# Side-chain replacements in a minibinder against a Halomonadaceae PDZ domain-containing protein

Target, a PDZ domain-containing protein from Halomonadaceae: MQLGVYTTPHESGVEIHAILEGSVAEQAGLEAGDIILEAAGESLARPADLTGLVRQQRPGTLLPLFIRRDGDEREVLARFPPRST

Starting minibinder: DPYRRFLDRFLRFLERAGFPRRIRNVAREMFEHIMRHARSEEEMVEQLEDMVEQFLDEIEDFTEEEREEAEELRRMLARLRARARAAAAAAR

Here is the predicted structure of the unmutated complex.
Amino acid sequence: MQLGVYTTPHESGVEIHAILEGSVAEQAGLEAGDIILEAAGESLARPADLTGLVRQQRPGTLLPLFIRRDGDEREVLARFPPRST
Amino acid sequence: DPYRRFLDRFLRFLERAGFPRRIRNVAREMFEHIMRHARSEEEMVEQLEDMVEQFLDEIEDFTEEEREEAEELRRMLARLRARARAAAAAAR
């Protein structure tokens, strides 16, 4: 599966630099500047950690993301679309 | 400057691979961010390698030419990584 973000490492996780239009990330309400601290309860150190978790997601599943935005922490649910047919 | 040569080749690769201008600008912005904020040359190269893999991950089917160009980009960064690791080791 694909999340649709471009990120760089951040001291606390990974920072979103861009959201691809029409992506799972856009539909989840992620924004450029968000710091993703955890995915599925796992702390992130590198962009590849996030990519690995996303690749393991099956169609129709939810990936919980713990993020920091403007100093506030919150959970965002990334919903991966179900497989056609 | 080998980092600038890398960026120019990477942006040219993204253009040939069909990435739109907006996304190629994101790559340039990420590069500039990494160069400004990395705390060491070793960290800088590691973050550039991560950046490259994020863009390659969006390519579903590589042509033979694209695969060869992607490998050349990886080799350029591997040479820079080896240089950075040697410099870090010498500093101990």

All structures here were modeled, so every effect on binding is a prediction rather than a measurement.

## R22N/D50E

R22N/D50E left predicted affinity about the same, and the starting design remained the incumbent. In binder helix 2, Asn22 gave up the hydrogen bond from Arg22 to the target's Ile19 backbone. In helix 3, Asp50 had only grazed target Arg46 and Pro47, whereas the longer Glu50 formed a salt bridge with Arg46. Loss and gain may have canceled.

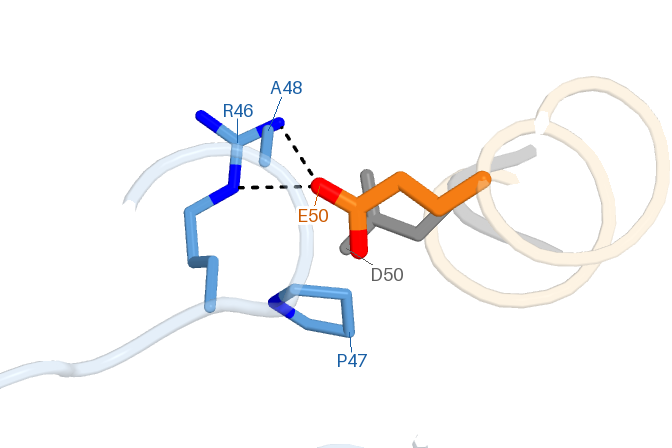
D50E near target Arg46, Pro47 and Ala48, with the old side chain gray, the new one orange and target residues blue. The close-ups each come from a single predicted structure, whose polar contacts are dashed; only those that persist from model to model count as bonds in the text.

## Q47H/D57E

With Q47H/D57E, predicted affinity was again essentially unchanged, and neither replacement was kept. Both helix 3 positions preserved their contacts: His47 rested on target Pro9, and Glu57 retained the backbone hydrogen bond to target Gln2 and the salt bridge with target Arg55. Binder Gln54 lost its packing against target Thr7, at no evident cost.

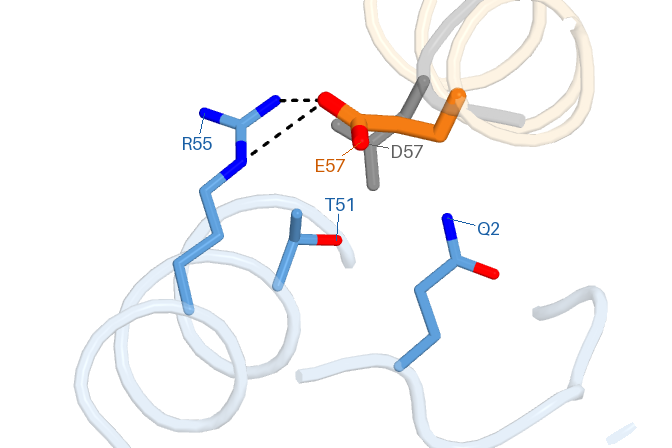
D57E beside target Gln2, Thr51 and Arg55.

## Q54D

Q54D caused a large decrease in predicted affinity and was discarded. Gln54, in binder helix 3, had lain against target Tyr6, Thr7 and Pro47 while hydrogen-bonding to the Thr7 backbone. The variant could not be placed reliably. Aspartate is shorter, charged and unable to donate a hydrogen bond, so it probably could not reproduce glutamine's fit to that strand.

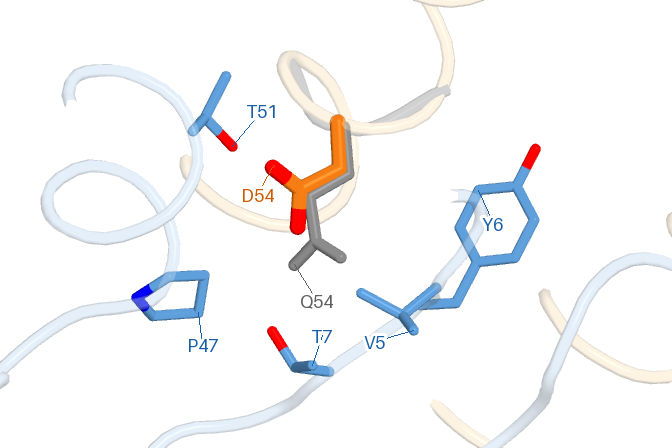
Q54D overlaid on the incumbent's pose, with target Val5, Tyr6, Thr7, Pro47 and Thr51.

## I23L/H33S

Predicted affinity increased with I23L/H33S, which became the incumbent. In helix 2, Leu23 kept isoleucine's hydrophobic contacts with target Tyr6 and Leu20, while Ser33 only brushed target Thr8 and His17, where histidine had packed. Binder Val26 exchanged target Tyr6 for His17, and Gln54 stopped packing against Thr7. The helix may have settled more comfortably, but neither replacement could be credited alone.

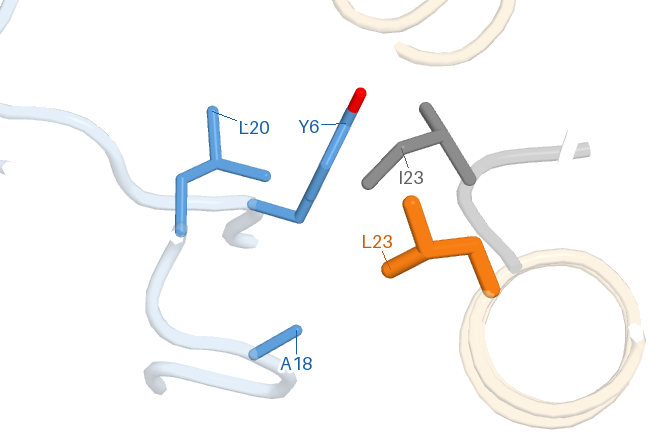
I23L among target Tyr6, Ala18 and Leu20.

## V26H/D57Y

V26H/D57Y sharply decreased predicted affinity and was dropped. Binder Val26 had sat against target His17 and Ala18, while Asp57 now made only slight contact with target Arg55. With no dependable pose the cause was uncertain, though a larger, polar ring could have crowded valine's site.

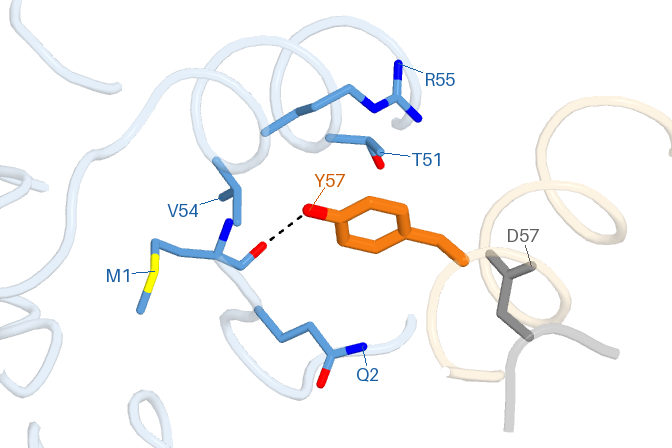
D57Y with target Met1, Gln2, Thr51, Val54 and Arg55.

## D57W/E58F

Predicted affinity decreased for D57W/E58F, so the incumbent stood. Trp57 traded aspartate's marginal contact with target Arg55 for packing against target Gln2. Phe58 added target Tyr6 to the Leu20 contact that Glu58 had made. The extra packing did not explain the decrease; removing two negative charges from this end of helix 3 may have mattered more.

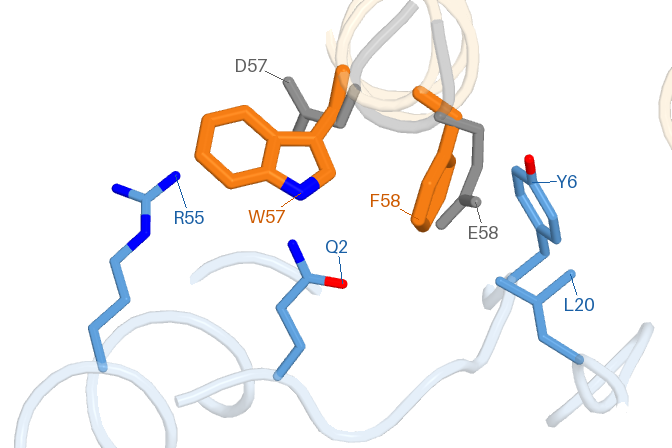
D57W and E58F beside target Gln2, Tyr6, Leu20 and Arg55.

## M30S/Q54W

M30S/Q54W brought a large decrease in predicted affinity and was set aside. Met30, in binder helix 2, had spanned target Tyr6, Thr8 and His17, and Gln54 had bonded to the Thr7 backbone. No convincing complex emerged. Serine could have left a gap, and tryptophan could have overfilled glutamine's site.

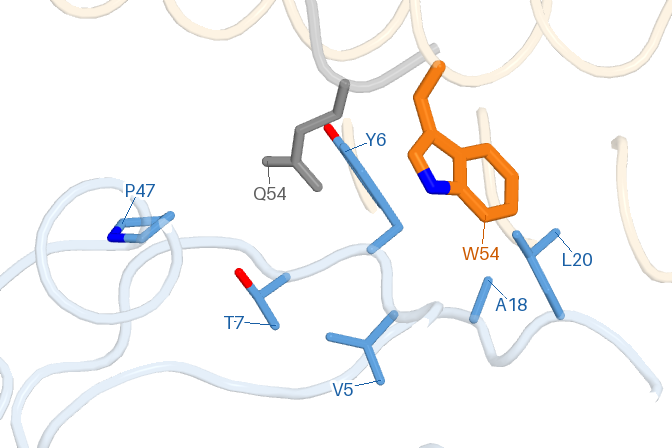
Q54W with target Val5, Tyr6, Thr7, Ala18, Leu20 and Pro47.

## V26Y/M30Q

For V26Y/M30Q, predicted affinity decreased steeply, and the incumbent was retained. These binder positions, a helical turn apart, had together covered target Tyr6, Thr8, His17 and Ala18. The variant's position was unresolved, but added bulk at 26 or added polarity at 30 could each have spoiled a close nonpolar fit.

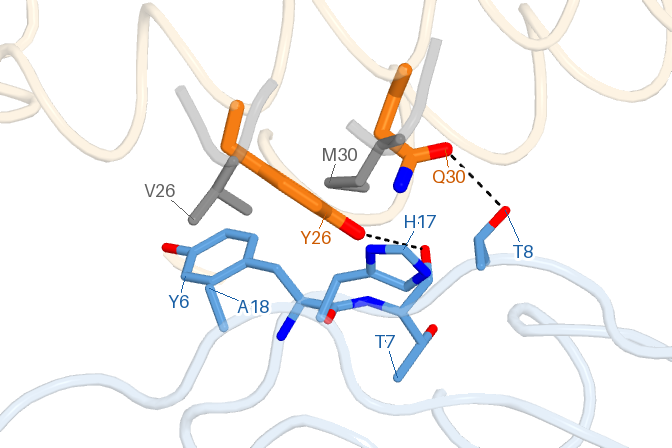
V26Y and M30Q facing target Tyr6, Thr7, Thr8, His17 and Ala18.

## I34H/Q54L

I34H/Q54L greatly decreased predicted affinity and was not kept. Ile34, in binder helix 2, had leaned on target Thr8, and the variant had no trustworthy pose. Leucine's side chain cannot make glutamine's hydrogen bond to the target's Thr7 backbone, a likely cost, although His34 may also have contributed.

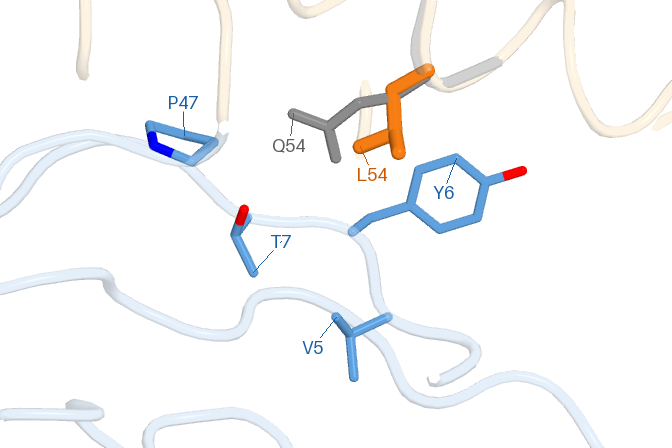
Q54L superimposed on the incumbent's pose, with target Val5, Tyr6, Thr7 and Pro47.

## D50M

D50M alone produced a large decrease in predicted affinity and was rejected. Binder Asp50 had just skimmed target Pro47, whereas Met50 lay against target Ala48. That small shift hardly explained the loss. Since glutamate had been tolerated here alongside R22N, the negative charge near target Arg46 probably mattered even without a steady salt bridge.

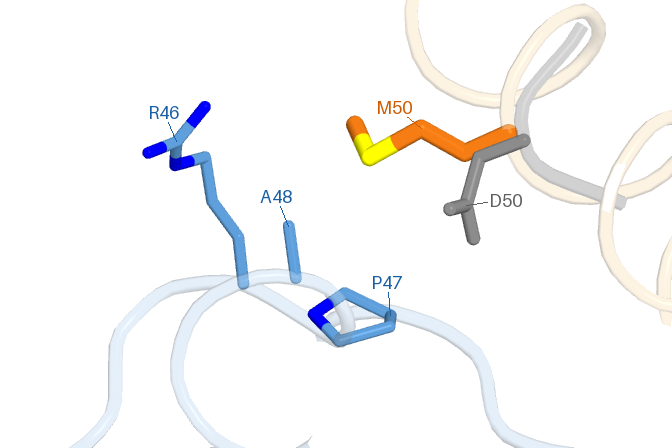
D50M near target Arg46, Pro47 and Ala48.

## H37R

H37R increased predicted affinity and joined I23L/H33S in the incumbent. His37, in binder helix 2, had made no lasting contact with the target. Arg37 formed a salt bridge with Glu11 in a target loop, suggesting that its length and positive charge usefully extended the interface.

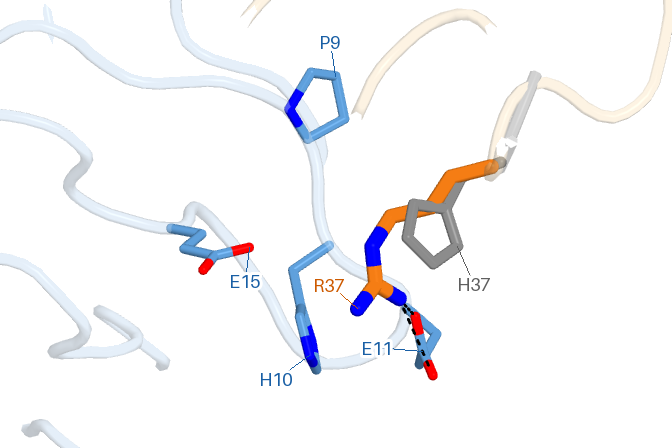
H37R beside target Pro9, His10, Glu11 and Glu15.

## F55L

With F55L, predicted affinity decreased, and phenylalanine stayed in helix 3. Leu55 still met target Tyr6, as Phe55 had, and binder Val26 and Glu58 gained contacts with that ring. Those gains did not account for the outcome; the larger aromatic side chain may have fitted Tyr6 better or supported the binder's own core.

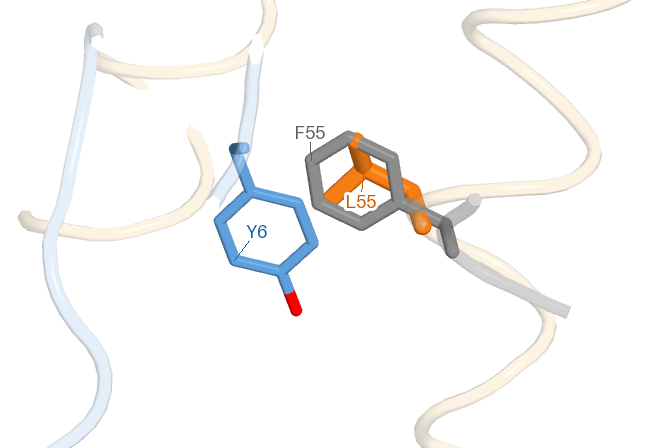
F55L against target Tyr6.

## L23M/M30I

L23M/M30I led to a large decrease in predicted affinity and went no further. Binder Leu23 and Met30 had both touched target Tyr6, and the variant could not be positioned with confidence. Both replacements were hydrophobic, so shape was the likelier problem: isoleucine, for instance, branches near the backbone and lacks methionine's reach.

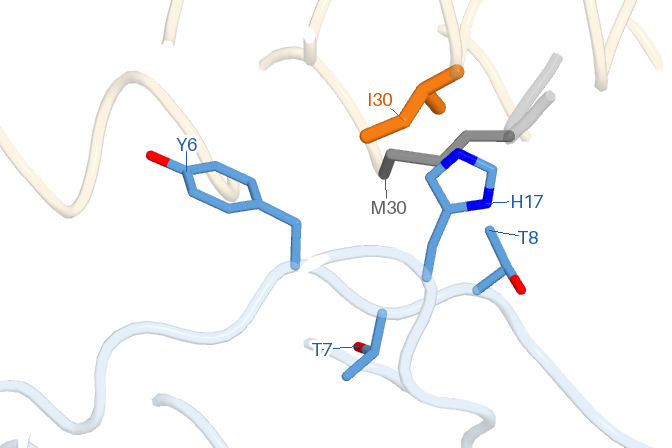
M30I facing target Tyr6, Thr7, Thr8 and His17.

## Q54H/D57I

Predicted affinity decreased heavily with Q54H/D57I, leaving the incumbent in place. Binder Asp57 had only glancing contacts with target Gln2 and Arg55, whereas Gln54 had held Tyr6 and the Thr7 backbone. No reliable pose was found. Histidine can donate a hydrogen bond, but its rigid ring may have missed glutamine's geometry; Ile57 could not be excluded as a cause.

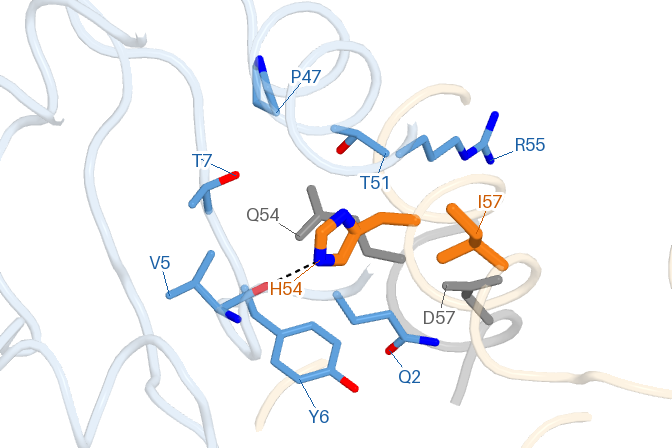
Q54H and D57I with target Gln2, Val5, Tyr6, Thr7, Pro47, Thr51 and Arg55.

## Q47G/E58N

Q47G/E58N increased predicted affinity, and both replacements were carried forward. Gly47 gave up glutamine's contact with target Pro9, while Asn58 hydrogen-bonded to target Tyr6 where glutamate had rested on Leu20. Binder Glu46 now lay against target Arg46, and binder Asp50 formed a salt bridge with that arginine and met target Pro47. Removing the side chain at binder position 47 may have let helix 3 approach more closely, though the two replacements were not separated.

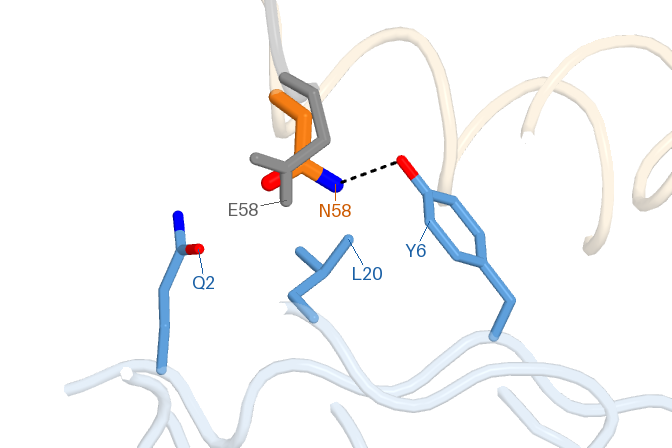
E58N among target Gln2, Tyr6 and Leu20.

## E29Q/E46Q

E29Q/E46Q made little difference to predicted affinity and was not adopted. In helix 2, Gln29 grazed target His17 as glutamate had. In helix 3, Gln46 stayed against target Arg46 but lost the salt bridge that Glu46 had in the incumbent. That bridge seemed dispensable, perhaps because binder Asp50 was available to the same arginine.

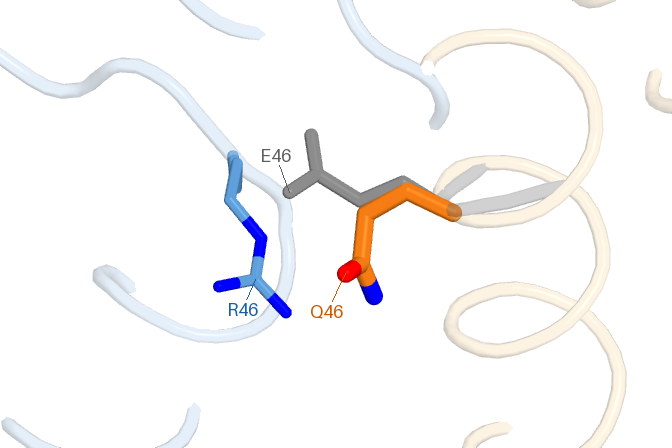
E46Q beside target Arg46.

## L23F/M30I

L23F/M30I decreased predicted affinity by a wide margin and was discarded. Phe23 kept leucine's contacts with target Tyr6 and Leu20, but Ile30 reached only Thr8 and His17, losing Tyr6. Binder Val26 gained target Tyr6, and Gln54 engaged Thr7 further. Meanwhile, the incumbent's Ser33 hydrogen bond and Ile34 contact with target Thr8 disappeared, as did Arg37's contact with target His10. Two large losses sharing M30I pointed toward that replacement, though it was never tried alone.

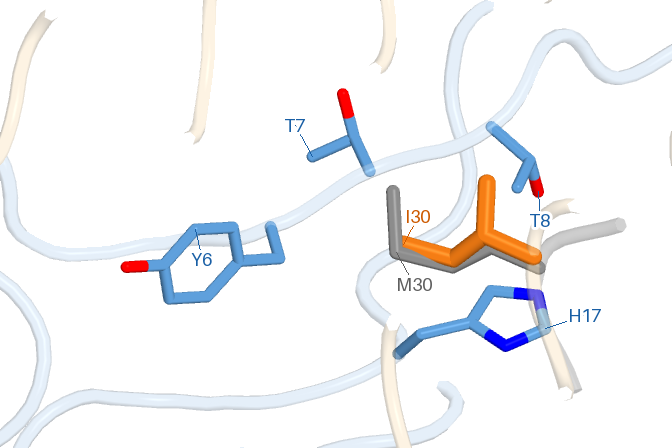
M30I with target Tyr6, Thr7, Thr8 and His17.

## Q54R

Q54R resulted in a large decrease in predicted affinity, and glutamine was retained. Its contacts with target Tyr6 and the Thr7 backbone gave way to an ill-defined complex. Arginine donates hydrogen bonds readily, so its length or charge was probably at fault. With the other replacements here, this suggested a site requiring both glutamine's dimensions and its neutral amide.

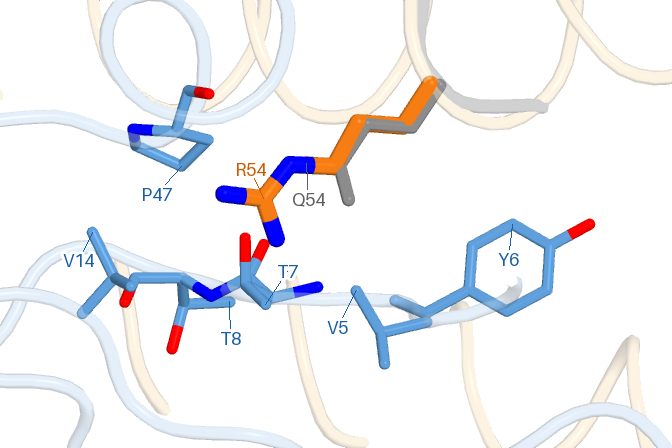
Q54R laid onto the incumbent's pose, with target Val5, Tyr6, Thr7, Thr8, Val14 and Pro47.

## What this target wants from a binder

The best design carried I23L/H33S/H37R/Q47G/E58N, with a confidently modeled interface and a large increase in predicted affinity over the start.

Its sequence: DPYRRFLDRFLRFLERAGFPRRLRNVAREMFESIMRRARSEEEMVEGLEDMVEQFLDNIEDFTEEEREEAEELRRMLARLRARARAAAAAAR

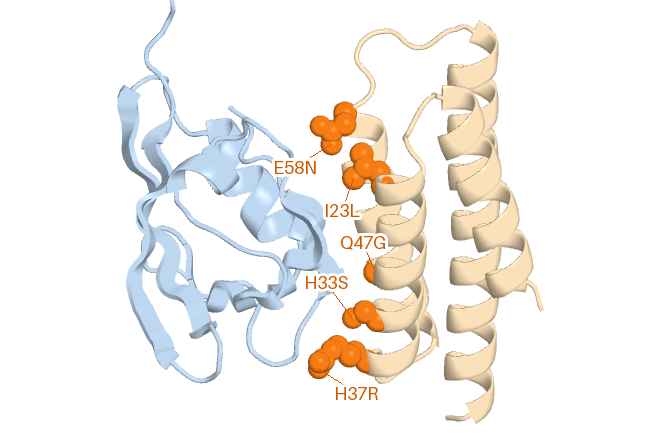
The whole final complex, with the target pale blue, the binder pale orange and side chains that differ from the start as orange spheres.

The predictions favored a close fit around target Tyr6 and its strand. From the binder, this meant leucine at 23, a long, flexible methionine at 30, an aromatic phenylalanine at 55 and asparagine at 58 to hydrogen-bond with the tyrosine. Gln54 was the clearest requirement, lying against Tyr6 and bonding to the Thr7 backbone. Compact Val26 covered target His17 and Ala18, while Ile34 and a hydrogen bond from Ser33 engaged Thr8.

At the edges, the models favored complementary charge. Binder Asp50 paired with target Arg46, and Asp57 with target Arg55, while the charge on binder Glu46 appeared optional. Arg37 suited the target's His10–Glu11 loop, although in the best design it lay against His10 without the earlier salt bridge. Glycine at binder position 47 accompanied a gain, but only together with Asn58.

The predictions argued against replacing binder Gln54, shrinking Phe55 to leucine or exchanging the acid at 50 for methionine. Less certainly, because these came in pairs, they disfavored replacing Met30, putting rings at 26 or placing bulky hydrophobic side chains at 57 and 58.